Researcher: The target is a 4'-phosphopantetheinyl transferase family protein from an unclassified Chryseobacterium.

Target sequence: MDALPDYKPYIKNHNLHFNISHAGNLVICCINESPVGIDVEYINQEADYEEFKFQMTSGELEKIHFSEDKVQSFFTYWTEKEAVIKAHGKGMFIPLDSFEVNHGQAIIENEIFYLKEIYLDKKYQCCIAANEDIREKTIFVKRLNVNFL

Starting binder: MIYRDGDGYRLPFRFIRRDADGRVIAYTPPQTISEADFQEAVENPNTVFVFESGPPDDVEVEELPELQ

The predicted pose of the binder on its target:
């Protein structure tokens, strides 16, 4: 292995939030000066998500129960809740059933997070969370292919 | 930690692949994004980056340590 390149840290006088998630052969990340979080999951139609239901509120479970596609509905809530936890970013344990996602919003410790689905393809469920209300904004997805050495 | 790397920024991860014995048999270099893309993302929470490693099924992501 040759010597590493001479990198200099990029550090500004403001907070940078970097968040990463991966599933299958994809890595998705976001970078912002405000809290952001991202979660991507590979949707397994044969998944038995019963063991994860305790991480949903009763209201969320009811909506999943009455949905036309329960697997899809579960992964939607799962990615939303995971993205919010990542955007919150305190490094503390926040139980997933201690907050509820309603109308693309969640509140944790008096901080509001806004949620939006990122469509990649039918095999993946992906959600981004931010302090800024991104629900009516277009999510710009910049795609890059990589090659192994 | 994100580091400047030439005309862009180096992200703190790479893709790796292992054989059945757990040995690393392939990897990517650390991924980078352009200066323009970095500035756009820093200012706009509605910009995300998607890196696709190609068709192999057993791909792992390895976070890279901070440089000293």
């Amino acid at each position: 292995m040759d010597a590493l390149p001479d990198y200099k840290p990029y550090i500004k006088n403001h907070n940078l939030h970097f968040n990463i998630s991966h599933a299958g052969n994809l890595v998705i990340c976001c970078i912002n000066e405000s809290p952001v979080g991202i979660d991507v999951e590979y949707i397994n139609q044969e998944a038995d998500y019963e063991e994860f239901k305790f991480q949903m509120t009763s209201g969320e479970l009811e909506k999943i129960h009455f949905s036309e596609d329960k697997v899809q509905s579960f992964f939607t809530y799962w990615t939303e809740k995971e993205a919010v936890i990542k955007a919150h970013g305190k490094g503390m344990f926040i139980p997933l059933d201690s907050f509820e996602v309603n109308h693309g919003q969640a509140i944790i410790e008096n901080e509001i997070f806004y949620l939006k689905e990122i469509y990649l393809d039918k095999k993946y469920q992906c959600c981004i969370a931010a302090n800024e209300d991104i629900r009516e904004k277009t999510i710009f997805v910049k795609r890059l292919n990589v090659n192994f050495l | 930690m994100i580091y400047r790397d030439g005309d862009g920024y180096r992200l703190p991860f790479r893709f790796i692949r292992r054989d059945a014995d757990g040995r690393v048999i392939a990897y990517t270099p650390p991924q980078t994004i352009s200066e323009a893309d970095f500035q756009e993302a820093v200012e706009n929470p509605n910009t995300v980056f998607v890196f696709e490693s190609g068709p192999p099924d057993d791909v792992e992501v390895e976070e890279l340590p901070e440089l000293q």

Modeller: Every structure and outcome here is a computed prediction, with no lab measurement behind it.

Researcher: How does R4K+F15Y alter the binder's interaction with the target?

Modeller: The predicted interaction is essentially unaltered, so the starting design remains the incumbent. Binder Tyr15 keeps phenylalanine's contacts with target Val27, Val146 and Phe148, adding a hydrogen bond to the Asn25 backbone. Lys4 rests against target Tyr10 but loses Arg4's backbone bond to target Lys8. Gains and losses may cancel.

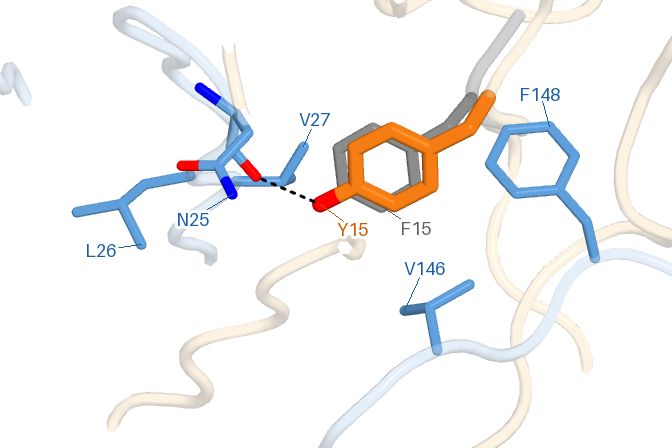
F15Y is shown with the old side chain gray, the new one orange, and target residues including Asn25, Val27 and Phe148 blue. Dashes in these pictures mark polar contacts in a single prediction; the text goes by what most predictions agree on, which may be fewer bonds.

Researcher: My colleague wonders whether R10I+F51Y binds more or less strongly than the incumbent. Your opinion?

Modeller: Predicted binding is comparable, and the incumbent stays. Binder Ile10 lies against target Tyr7, as arginine did. Tyr51, in the binder's main interface strand, retains the backbone bond to target Val27 and contact with Val146, while trading Leu144 packing for Val27. A similarly sized ring seems acceptable here.

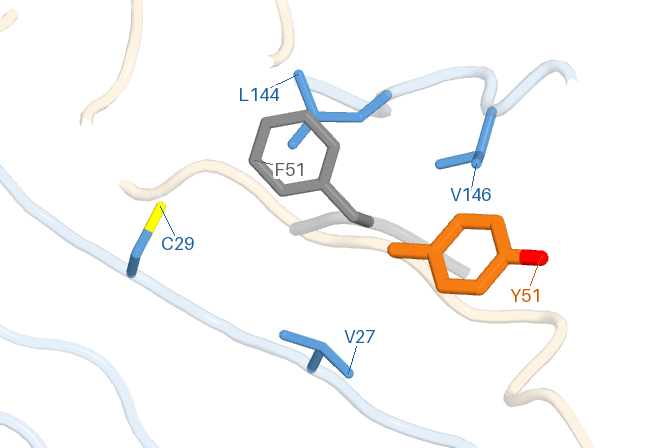
F51Y is shown with target Val27, Cys29, Leu144 and Val146.

Researcher: Following E52V+V61P, how does the binder compare with the incumbent?

Modeller: It is predicted to bind far worse, with no reliable placement on the target. Binder Glu52 had made backbone bonds to target Leu144 and Val146, while Val61 touched target His22 and Val27. Proline lacks an amide hydrogen and may disrupt the strand at position 61, but either mutation could be responsible.

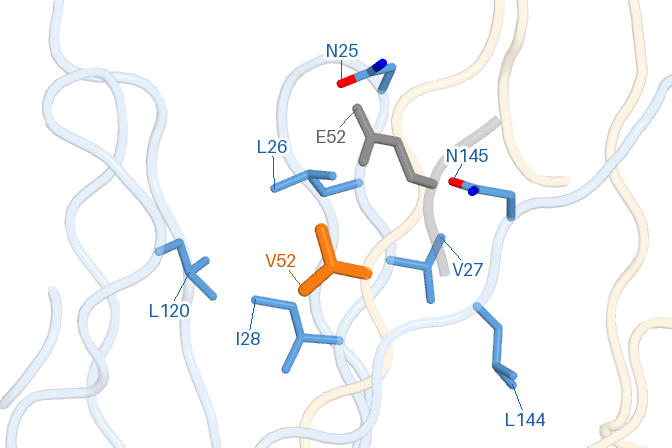
E52V is laid onto the earlier design's pose, near target Leu26, Ile28 and Leu144.

Researcher: What does F13Y+P29E do to the interaction?

Modeller: The modelled interaction is enhanced, and this variant becomes the incumbent. On a binder strand, Tyr13 keeps phenylalanine's contacts with target Ile20 and Val27 and also reaches His22, plausibly a good neighbour for its polar tip. Loop residue Glu29 touches target Leu149, as proline did. Binder Leu11 also gains target Ile20, and Phe15 gains target Asn25 and Leu26. Neither mutation can take sole credit.

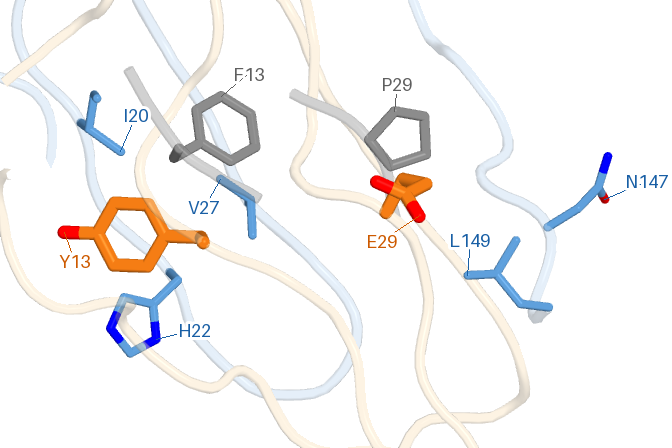
F13Y+P29E is shown with target Ile20, His22, Val27 and Leu149.

Researcher: Would you expect V48I+E52D to bind more or less strongly?

Modeller: Far less strongly, by prediction. The binder's main strand slips two residues along the target. Position 48's backbone partners change from target Phe140 and Lys142 to Thr138 and Phe140, and position 52's from Leu144 and Val146 to Lys142 and Leu144. Even conservative mutations can apparently alter strand alignment.

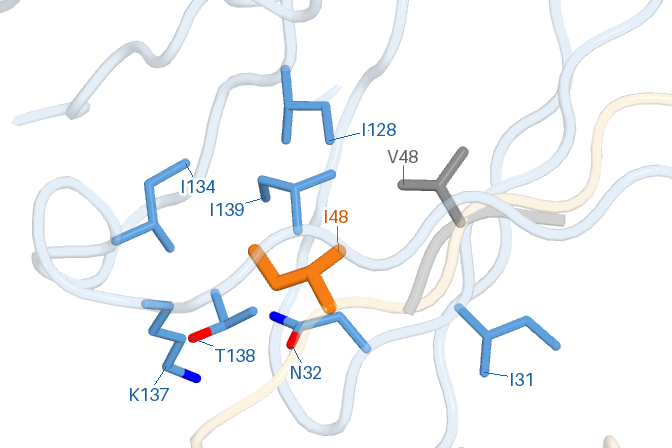
V48I is shown near target Ile134, Lys137 and Ile139, with the old binder laid onto the new pose.

Researcher: After F15I+T47M, how does binding compare?

Modeller: It is predicted to be similar, so neither mutation is kept. Binder Ile15 still covers target Val27, Val146 and Phe148, though not Asn25 or Leu26, suggesting that this patch accepts a nonaromatic hydrophobe. Met47, like threonine, only grazes the target.

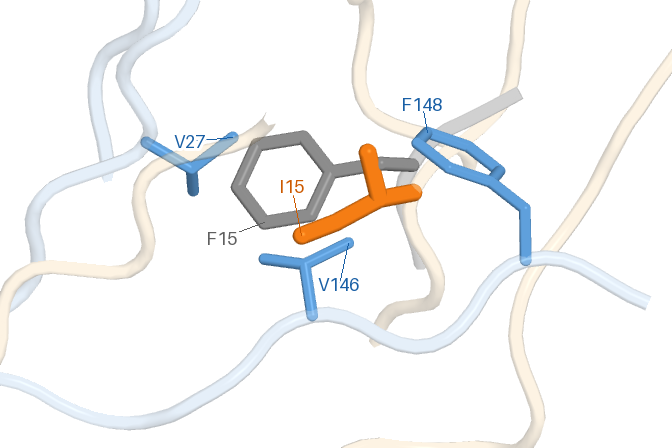
F15I is shown with target Val27, Val146 and Phe148, the old binder overlaid on the new pose.

Researcher: How does F49R+F51W affect the interaction?

Modeller: The predicted interaction is greatly diminished. Binder Phe49 and Phe51 had formed backbone bonds to target Cys29 and Val27. Both bonds disappear as the binder moves, leaving Arg49 scarcely in contact and Trp51 against target Cys29 and Leu144. Added charge, added bulk or both may prevent close strand pairing.

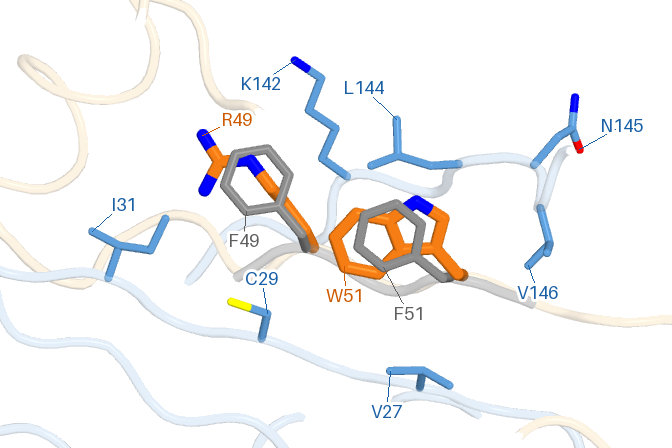
F49R+F51W is shown with target Val27, Cys29, Ile31 and Leu144.

Researcher: My colleague asks which way F15L+L67V moves binding, if at all. Your view?

Modeller: Computed binding is far poorer. Binder Leu15 retains target Val27, Val146 and Phe148, but Val67, near the chain's end, loses leucine's contact with target Tyr7, and the binder repositions. Isoleucine kept the same contacts at 15 in a tolerated variant, so leucine's different shape or the lost tail contact may matter.

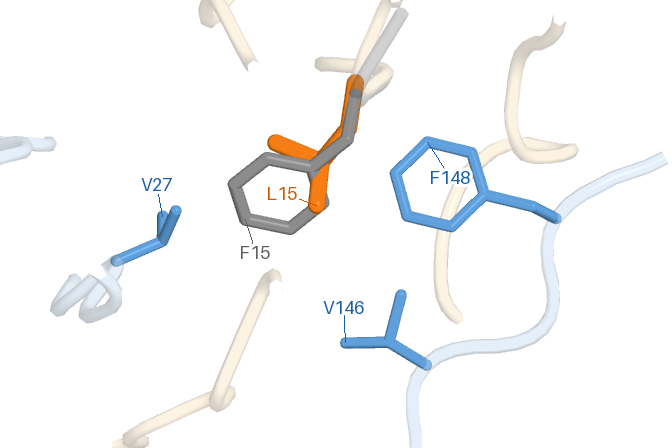
F15L is shown with target Val27, Val146 and Phe148, the old binder placed on the new pose.

Researcher: Following I33M+V50Y, how does the binder fare?

Modeller: It is predicted to bind far worse. Binder Met33 gains target Ile31, where isoleucine only brushed Cys29. Tyr50 keeps valine's backbone bonds and contact with target Ile28, exchanging Arg143 packing for Leu120, Val141 and Lys142. These contacts don't readily explain the drop, although binder Arg17 and Ala26 both lose target Phe148.

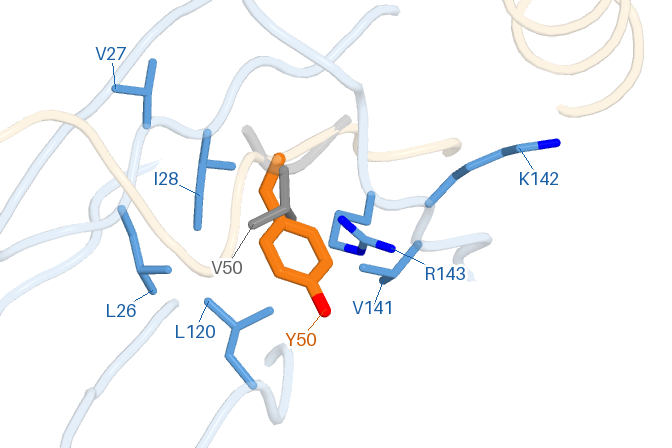
V50Y is shown with target Ile28, Leu120, Val141 and Arg143.

Researcher: How does Q31Y+F51R change the interaction?

Modeller: It is sharply diminished in the prediction, and no dependable bound arrangement emerges. Binder Gln31 and Phe51 both lay against target Val27 and Val146, with Phe51 also reaching Leu144. Arginine would bring charge into that hydrophobic patch, a plausible cost, though the loop tyrosine may contribute.

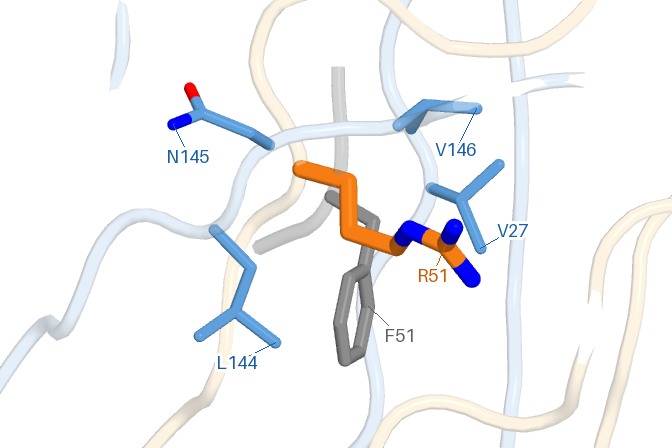
F51R is shown with target Val27, Leu144 and Val146.

Researcher: In your opinion, is E40A+E52D stronger, weaker or comparable?

Modeller: Its predicted binding is much weaker. Ala40, in the binder's helix, loses glutamate's salt bridge to target Lys142. Asp52 keeps the bridge to target Arg143 but loses the backbone bonds to Leu144 and Val146. Both variants containing E52D disturb strand pairing, suggesting that charge alone is insufficient, though neither isolates it.

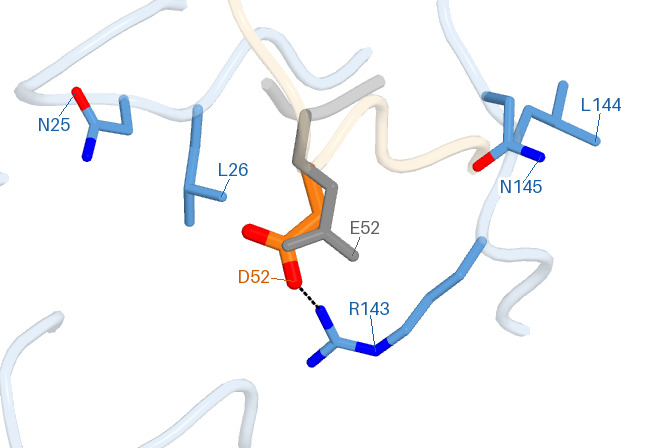
E52D is shown with target Leu26, Arg143 and Leu144.

Researcher: With Y3L+I16V, how does binding compare with the incumbent's?

Modeller: It is modelled as far worse. Binder Tyr3 had rested on target Tyr7, whereas Leu3 finds no lasting partner, and the binder shifts. Position 16 only skims target Phe148 either way. The lost aromatic contact may matter, or valine may alter the binder's own packing.

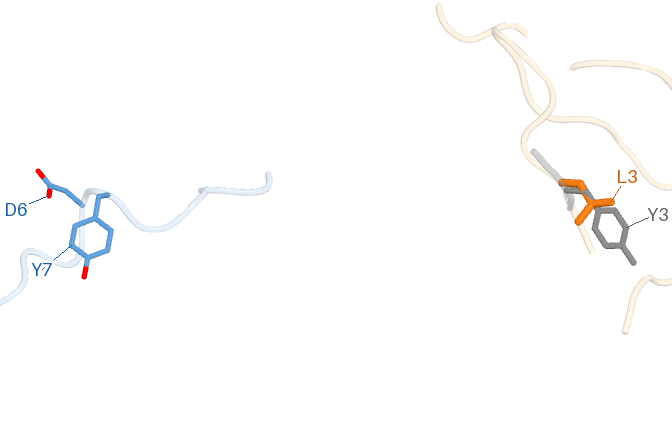
Y3L is shown with target Asp6 and Tyr7.

Researcher: What effect does E29F+P45I have on the interaction?

Modeller: The predicted interaction is diminished. In the binder's loops, Ile45 settles against target Asn32, which proline only grazed, while position 29 leaves target Leu149 for Leu4. Binder Tyr27 also loses its packing and backbone bond with Leu149. Releasing the target's tail may outweigh the new contacts.

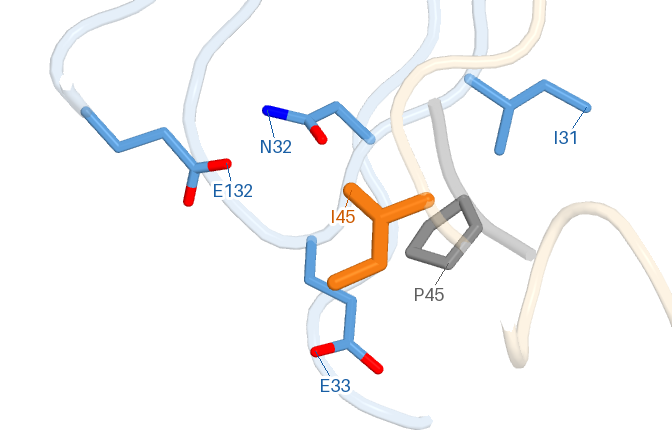
P45I is shown with target Ile31, Asn32, Glu33 and Glu132.

Researcher: My colleague asks how R17D+T28V measures up. What would you say?

Modeller: It is expected to bind far more poorly, and its position on the target is uncertain. Binder Arg17 and Thr28 had both contacted target Phe148, with Thr28 also touching Val146. Aspartate lacks arginine's reach and valine lacks threonine's hydroxyl, so either might unsettle the surface holding that ring.

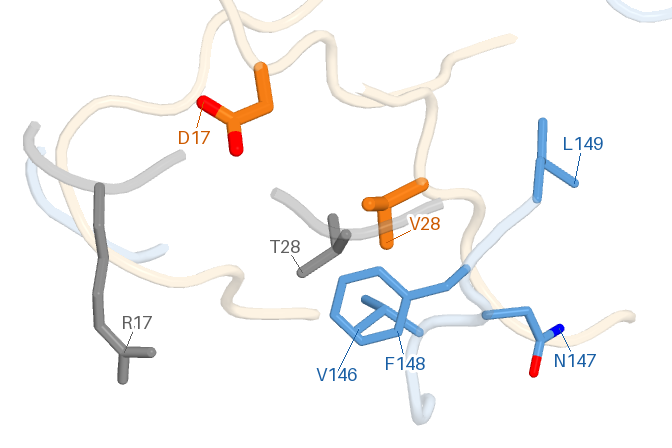
R17D+T28V is shown with target Val146, Asn147, Phe148 and Leu149.

Researcher: Following M1V+V61A, where does binding stand?

Modeller: It is predicted to be far worse. Binder Met1 hardly touched the target, and Val1 makes no stable contact. Ala61 meets target Ile20 but gives up valine's contacts with His22 and Val27. Both variants replacing Val61 fare badly, suggesting that its branched side chain is useful, though each carries another mutation.

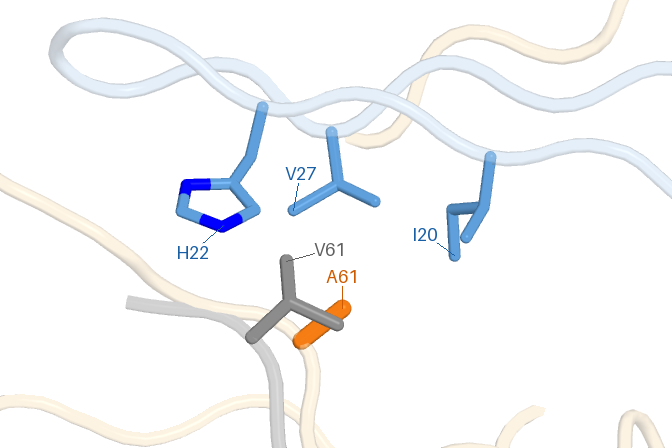
V61A is shown with target Ile20, His22 and Val27, the old binder laid onto the new pose.

Researcher: How does G54N+P55V alter the interaction?

Modeller: The predicted interaction is enhanced, making this variant the incumbent. Just past the main strand, binder Gly54 had hydrogen-bonded to target Asn25. Asn54 instead pairs its backbone with target Val146 and bonds to Asn147 and the Phe148 backbone. Val55 lies against target Phe148, whereas proline only brushed Asn25. Together they appear to extend the pairing along the target's tail.

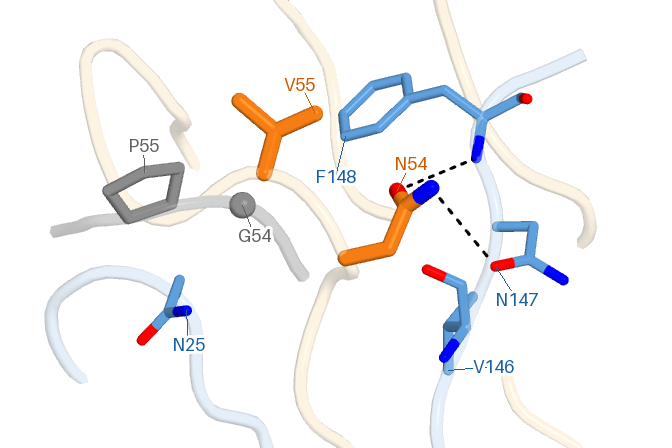
G54N+P55V is shown with target Asn25, Val146, Asn147 and Phe148.

Researcher: Do you expect Y27R+E52V to bind more or less strongly than this incumbent?

Modeller: Less strongly, according to the prediction. Binder position 27 has little contact before or after. Val52 loses glutamate's salt bridge to target Arg143 and moves from Leu26 to Ile28 and Leu120, its backbone partners slipping to Lys142 and Leu144. Valine may favor that hydrophobic site at the expense of strand alignment.

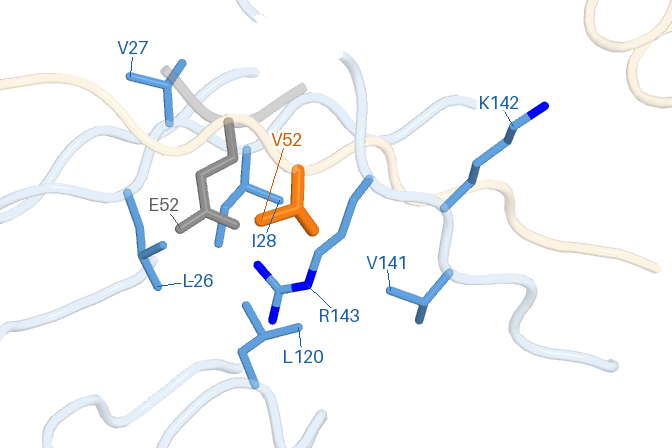
E52V is shown near target Leu26, Ile28, Leu120 and Arg143, with the old binder overlaid on the new pose.

Researcher: Which design is best overall?

Modeller: The one carrying F13Y+P29E+G54N+P55V. It is predicted to bind far better than the start, with a confidently modelled interface.

Final binder: MIYRDGDGYRLPYRFIRRDADGRVIAYTEPQTISEADFQEAVENPNTVFVFESNVPDDVEVEELPELQ

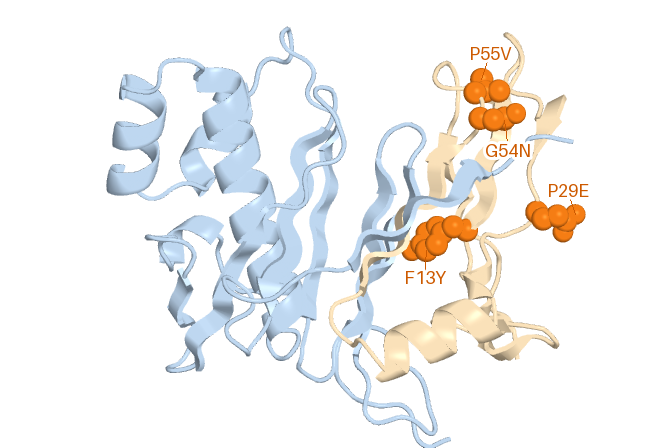
The final complex shows the target pale blue, the binder pale orange, and the side chains changed by F13Y+P29E+G54N+P55V as orange spheres.

Researcher: What does this target want from a binder?

Modeller: The predictions favor a strand, binder residues 47 to 53, paired between target segments Asn25 to Ile31 and Phe140 to Val146. It carries compact valines at 48 and 50, phenylalanine at 49, phenylalanine or tyrosine at 51, and glutamate at 52 facing target Arg143. Binder Asn54 and Val55 extend it with hydrogen bonding and hydrophobic contact.

Around that strand, they favor binder Tyr13 and Val61 against target His22 and Val27, a ring or isoleucine at 15, binder Arg17 and Thr28 beside target Phe148, and an acidic helix residue near target Lys142.

They disfavor extra bulk or positive charge at binder positions 49 to 51, aspartate or valine at 52, alanine or proline at 61, and lost contact with target Tyr7 or the target's tail. Because the mutations come in pairs, each single-position preference remains an inference.